User: How can a nanobody grip a helical surface where nonpolar side chains lie among charged and polar ones? The target is a DUF465 domain-containing protein from Kouleothrix, possibly just one domain of it.

Target: MNEDELIEEISHHDNLLRIHRRNLRALELQIAQHGPFDVPLHMQLAQDDLRAELARLERAVRDLRARLRRSQRRRGTG

Starting nanobody: QVQLVESGGGSVQAGGSLRLSCAASGTISSLYYVGWFRQAPGKEREGVAALDLKEGSIYYADSVKGRFTVSLDNAKNTVYLQMNSLKPEDTALYYCAAKKLYSVEKLHRDSYSYWGQGTQVTVSA

This is the structural model for those sequences.
């Protein structure tokens, strides 16, 4: 993956992070309107799924940024 | 991993009807929403309708409300879009899309993860 492709992929991941963070906040507000034993199972699972996806994207972005930084150092020293 | 295949597109005169199908396969038990989107030449892809697979709610764009209907055949893992009273403005490439994650905005394309290749709908005056 070349430098331009890395930049584009990072931008895509950042956009997804923004979207899913907004959705997680909204879901958490809905869940907070329920009693602690009255939260529908599908809402609990949806919350878990969003949190898992956010964690995955955050790890992927970290890796992509590290790869971009290494690519930029090689080009700068070559 | 989810595969979506649209069918049922074609040409019809204004006032006519068409029914689109979206057959889903793969890890479809985890899907949260299935949606229909369309893209007319020179325009951005826009949401048409979405089905919440967890609660059964259906959401429509204002431009199609009352004319288009979404239904589900669980046995065939197929979502339908019945399009009645078609107008030339409905001419577009229609896409089926799906996602596994909760979303506030049901008709916003950026949050959908799986996409079909589209089926063309052409409505002549």
């Amino acid at each position: 993956m070349n430098e331009d492709e890395l930049i584009e992929e990072i931008s895509h991941h950042d956009n997804l992070l923004r979207i899913h963070r907004r959705n997680l906040r909204a879901l958490e507000l809905q869940i907070a309107q329920h009693g602690p034993f009255d939260v529908p199972l599908h809402m609990q699972l949806a919350q878990d799924d969003l949190r898992a996806e956010l964690a995955r994207l955050e790890r992927a972005v970290r890796d992509l940024r590290a790869r971009l930084r290494r690519s930029q150092r090689r080009r700068g020293t070559g | 991993q989810v595969q979506l295949v649209e069918s049922g597109g074609g040409s019809v005169q204004a006032g006519g009807s068409l029914r689109l199908s979206c057959a889903a396969s793969g890890t479809i038990s985890s899907l949260y929403y299935v949606g229909w989107f369309r893209q007319a030449p020179g325009k951005e892809r826009e949401g048409v309708a979405a089905l919440d697979l967890k609660e059964g709610s259906i959401y429509y764009a204002d431009s199609v409300k009352g004319r288009f209907t979404v239904s589900l055949d669980n046995a065939k893992n197929t979502v339908y879009l019945q399009m009645n009273s078609l107008k030339p403005e409905d001419t577009a490439l229609y896409y089926c899309a799906a996602k596994k994650l909760y979303s506030v905005e049901k008709l916003h394309r950026d949050s959908y993860s799986y996409w079909g290749q589209g089926t063309q709908v052409t409505v002549s005056a």

Advisor: It has to cover the nonpolar parts without stranding polar groups away from water. All structures and outcomes here are computed, not measured. Numbering is sequential along each chain, and each trial modifies the reference, the best design so far.

User: Binder E55 in CDR2 packs against and hydrogen-bonds to target H42. In CDR3, K99 has no steady contact, while Y102 lies against target N23, L27 and L50 and hydrogen-bonds to Q30. Is E55I/K99I/Y102W harmful or helpful to the complex?

Advisor: Helpful, by prediction, so it becomes the reference. I55 still packs against H42, and I99 has no steady contact. W102 loses the hydrogen bond but adds packing with A26, Q30 and A46. Its larger ring plausibly fills the site better, though the replacements share the credit.

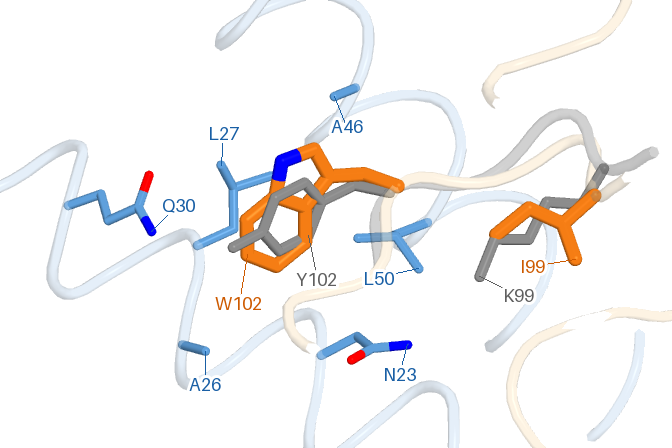
Y102W and K99I with target N23, A26, L27, Q30, A46 and L50; old side chains are gray, new ones orange and target residues blue. In every panel, a dashed line is a polar contact in that particular model; the text counts only contacts that most of the models share.

User: Binder Y32 in CDR1 rests on target A46. Does Y32R reduce affinity?

Advisor: Yes, predicted affinity decreases. R32 only grazes H42 and A46. A flexible, charged side chain probably covers alanine's methyl group less well than a ring.

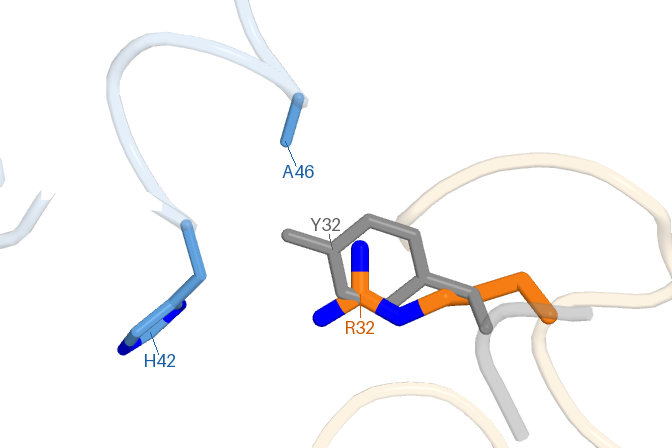
Y32R with target H42 and A46.

User: Besides Y32 on A46, the binder has V104 against target A26, its backbone hydrogen-bonded to N23. Is Y32F/V104G a weaker or stronger partner?

Advisor: Much weaker, the predictions suggest. F32 keeps A46 and binder I99 gains target H20, but G104 merely brushes N23. Glycine may loosen the loop, although the missing tyrosine hydroxyl could also matter.

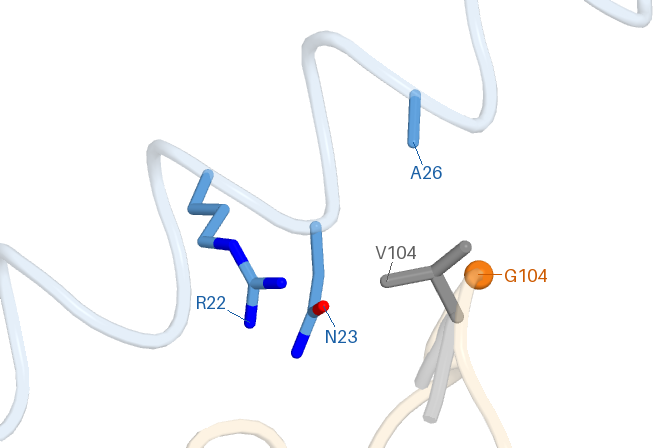
V104G with target R22, N23 and A26.

User: Binder I55 contacts target H42, and E105 forms a salt bridge with target R22. Does I55Y/E105T harm or help?

Advisor: It is predicted to do great harm. The binder cannot be placed reliably, so contacts offer no explanation. Threonine removes a charge and tyrosine adds bulk; either could be responsible.

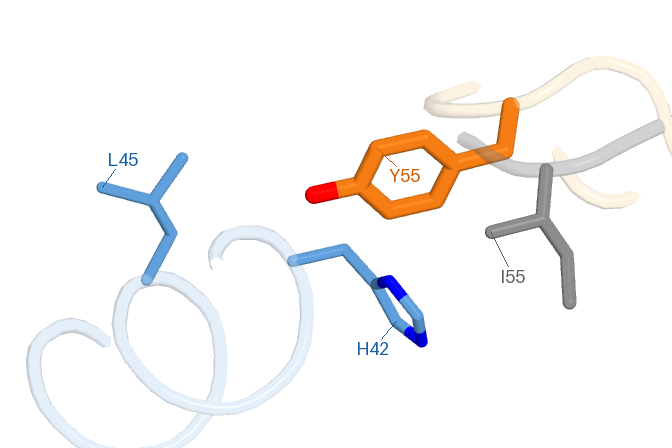
I55Y with target H42 and L45.

User: In CDR3, L101 nestles among target H20, D49, L50 and E53, while S103 skims N23. Does L101K/S103N lower affinity?

Advisor: Yes, predicted affinity falls sharply, and the binding arrangement is uncertain. Despite the nearby acids, partly burying lysine's charge may be costly, but S103N could contribute too.

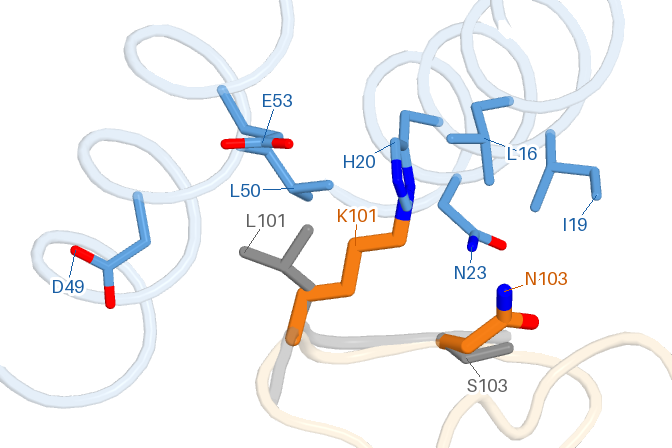
L101K/S103N, overlaid on the reference pose, with target L16, I19, H20, N23, D49, L50 and E53.

User: Does L101G, removing that same leucine side chain, make a weaker or stronger partner?

Advisor: A far weaker one, as modelled. G101 hardly reaches H20 and L50, and the binder shifts. Its I99 and K100 pick up target H20 and E53, respectively, while I55 loses H42 and W102 loses L50. Leucine seems to anchor the wider interface.

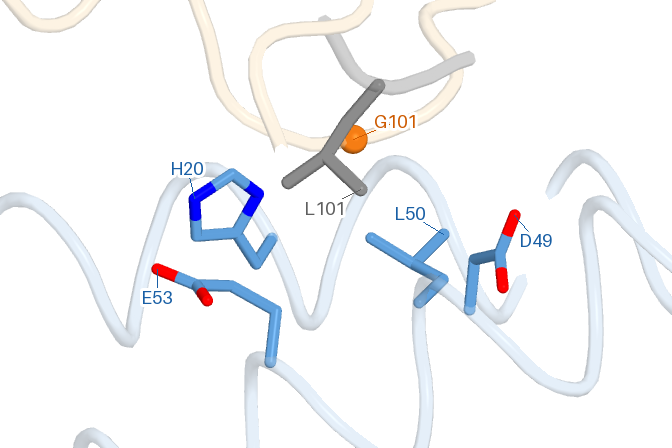
L101G with target H20, D49, L50 and E53.

User: Back at binder Y32, on A46, and S103, just touching N23, is Y32W/S103Y harmful or helpful?

Advisor: Very harmful, by prediction. No dependable structure of the complex emerges. Both side chains grow, so crowding is plausible, but its source is unresolved.

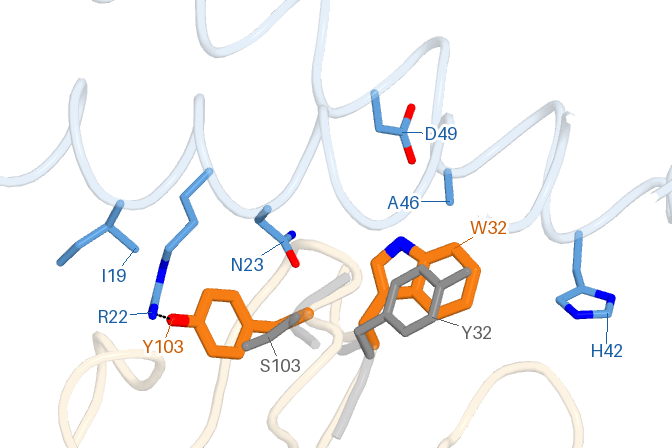
Y32W/S103Y with target I19, R22, N23, H42, A46 and D49.

User: Binder Y32 meets A46, I55 meets H42, and V104 meets N23 and A26. Does Y32I/I55R/V104N cost affinity?

Advisor: Yes, a great deal of predicted affinity. The binder's placement is uncertain, and no single replacement can be blamed. A ring disappears and two nonpolar side chains turn polar, which may all disturb packing.

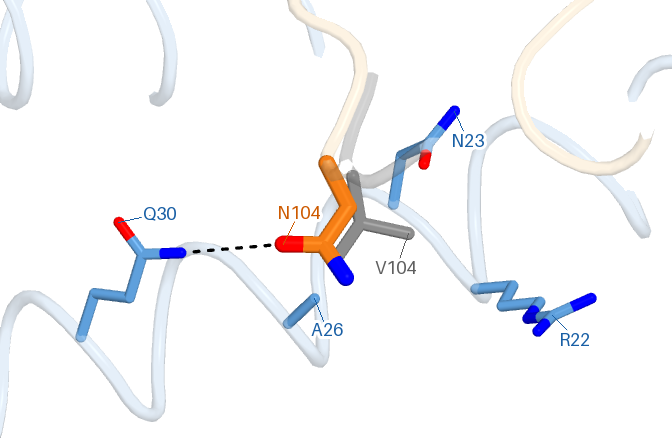
V104N with target R22, N23, A26 and Q30.

User: Binder W102 spans target N23, A26, L27, Q30, A46 and L50. Is W102S a weaker or stronger partner?

Advisor: Far weaker, according to the prediction, with no convincing binding arrangement. Serine is presumably too small and polar to cover that largely nonpolar patch.

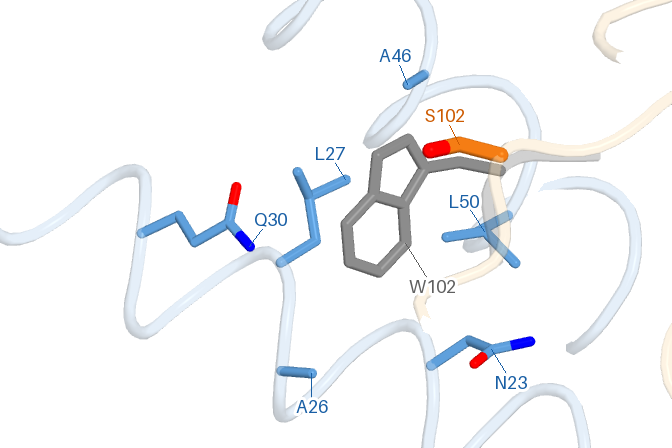
W102S, overlaid on the reference pose, with target N23, A26, L27, Q30, A46 and L50.

User: Binder I55 sits against H42, and D110 in CDR3 grazes target I19. Does I55V/D110E harm or help the complex?

Advisor: It is predicted to help, and becomes the reference. V55 retains H42, E110 forms a salt bridge with target R18, and binder Y32 now packs against D49. Glutamate's extra methylene probably supplies the reach, though valine's share is unknown.

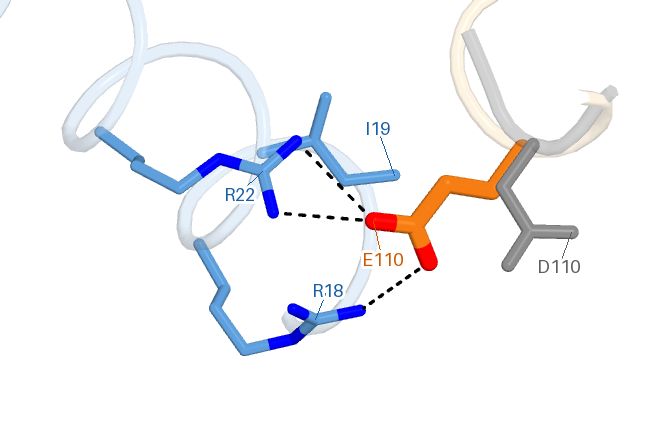
D110E with target R18, I19 and R22.

User: With binder V55 on H42, W102 across its patch and E110 paired with R18, does V55E/W102Y/E110D reduce affinity?

Advisor: Yes, computed affinity drops steeply. E55 hydrogen-bonds to H42 again, but Y102 packs only against N23, L27 and L50, and D110 loses the salt bridge. Binder Y32 also gives up its packing and a hydrogen bond with D49. These losses probably add up.

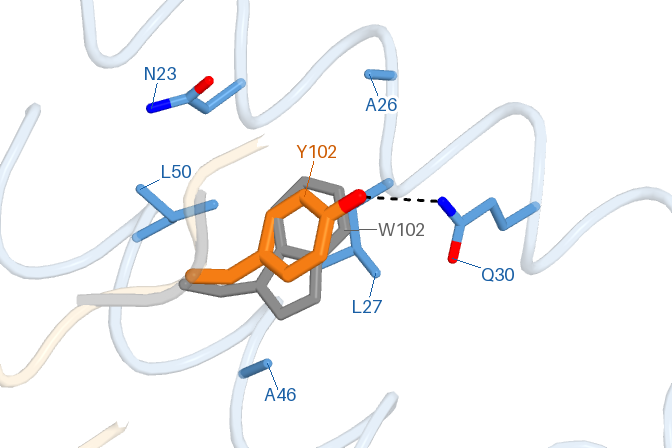
W102Y with target N23, A26, L27, Q30, A46 and L50.

User: Binder V104 holds N23 and A26, and E110 holds R18. Is V104G/E110D a weaker or stronger partner?

Advisor: Much weaker, it appears from the prediction. G104 only skims N23, and D110 only skims R18, I19 and R22. Binder I99 gains H20, but Y32 loses A46 and D49. Both shortened side chains may let the binder slip.

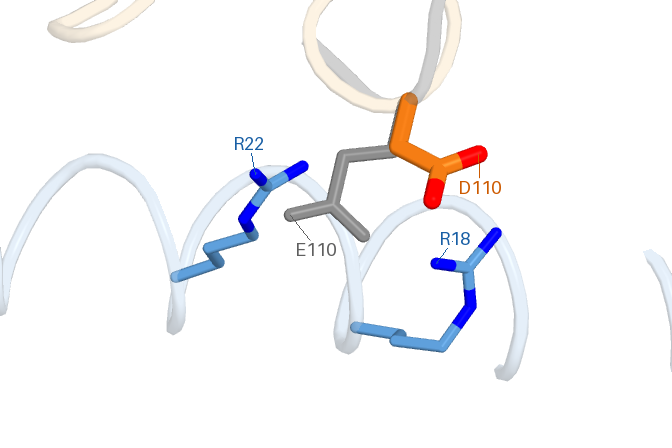
E110D with target R18 and R22, the reference binder overlaid on the variant's pose.

User: Binder S111 in CDR3 has no steady target contact. Is S111D harmful or helpful?

Advisor: Helpful, the prediction says, and it becomes the reference. D111 packs against target I19, forms a salt bridge with R22 and hydrogen-bonds to N23. The gain belongs to this replacement alone, probably because its carboxylate complements both arginine and amide.

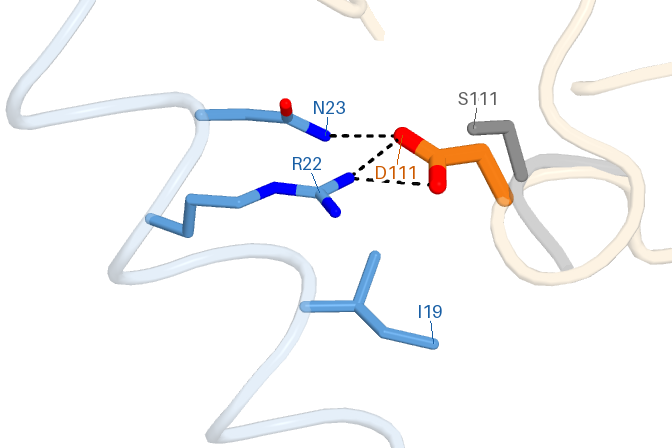
S111D with target I19, R22 and N23.

User: Binder L101 still lies among H20, D49, L50 and E53. Does L101M reduce affinity?

Advisor: No, predicted affinity seems steady, and the reference keeps leucine. M101 has the same partners, and the backbone of binder W102 gains a hydrogen bond to N23. Methionine apparently offers comparable nonpolar bulk and reach.

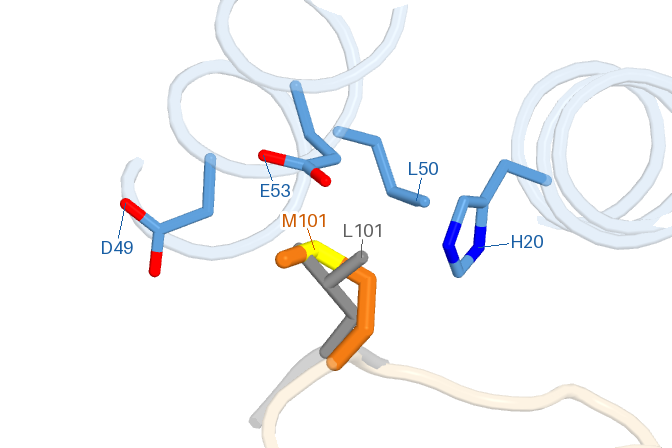
L101M with target H20, D49, L50 and E53.

User: With L101 in that spot and binder S103 brushing target R22 and N23, is L101V/S103F a weaker or stronger partner?

Advisor: Far weaker, as computed, and the binder has no reliable placement. Valine might underfill its site, or phenylalanine might crowd the helix.

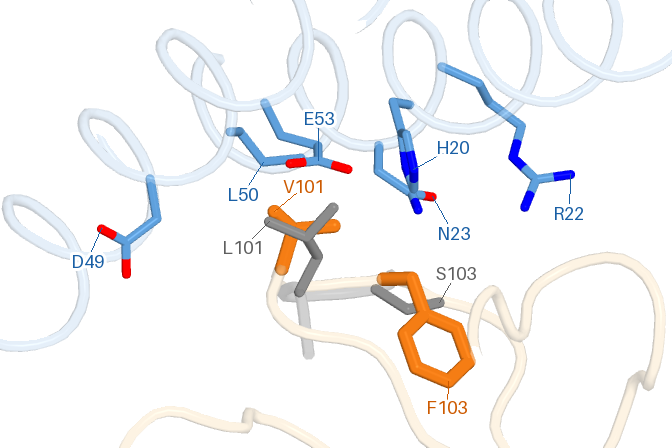
L101V/S103F with target H20, R22, N23, D49, L50 and E53.

User: Does L101V alone, at the same spot, harm or help?

Advisor: It is predicted to do severe harm even without S103F. V101 keeps H20, L50 and E53 but misses D49, while binder Y32 loses D49 and W102 loses L50. Valine is nonpolar too, so its shorter, beta-branched shape is the likely trouble.

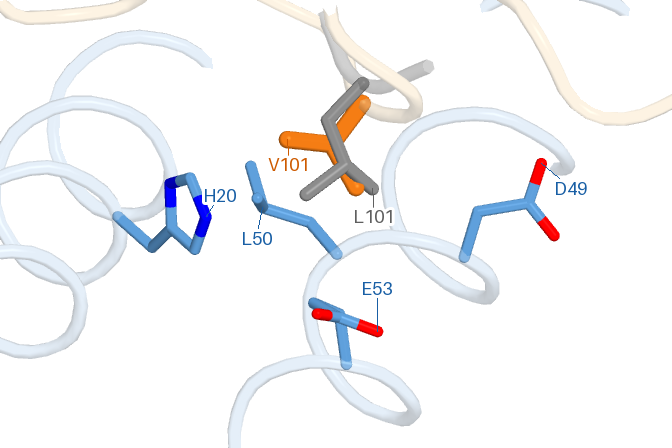
L101V with target H20, D49, L50 and E53.

User: Which design comes out best?

Advisor: The one carrying E55V/K99I/Y102W/D110E/S111D, predicted with a confident interface and far better binding than the start.

Its sequence: QVQLVESGGGSVQAGGSLRLSCAASGTISSLYYVGWFRQAPGKEREGVAALDLKVGSIYYADSVKGRFTVSLDNAKNTVYLQMNSLKPEDTALYYCAAIKLWSVEKLHREDYSYWGQGTQVTVSA

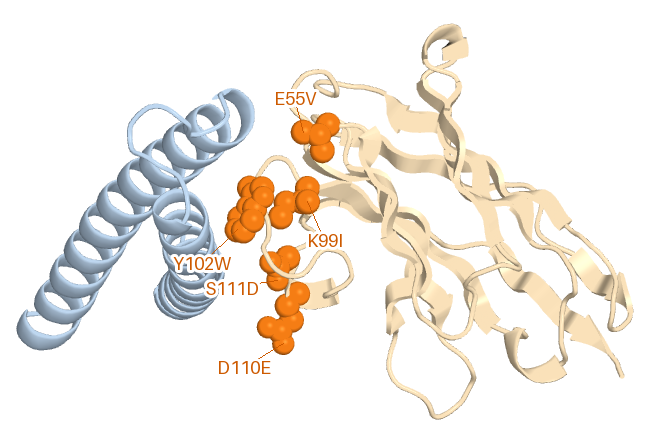
The final complex, with the target pale blue, the binder pale orange and side chains differing from the start as orange spheres.

User: What does this target want from a binder?

Advisor: The predictions favor a nonpolar CDR3 core flanked by acids. Binder position 101 suits leucine or methionine beside target L50, and 102 suits tryptophan across A26, L27, A46 and L50. Aspartate at 111 complements R22 and N23.

They also favor Y32 against A46 and D49, a compact nonpolar residue at 55 against H42, V104 beside N23 and A26, and glutamate at 110 reaching R18, though this evidence comes mostly from combined replacements.

The clearest things to avoid are glycine or valine at 101, serine at 102 and arginine at 32. Glycine at 104 and larger residues at 103 are suspect too, but appear only alongside other replacements.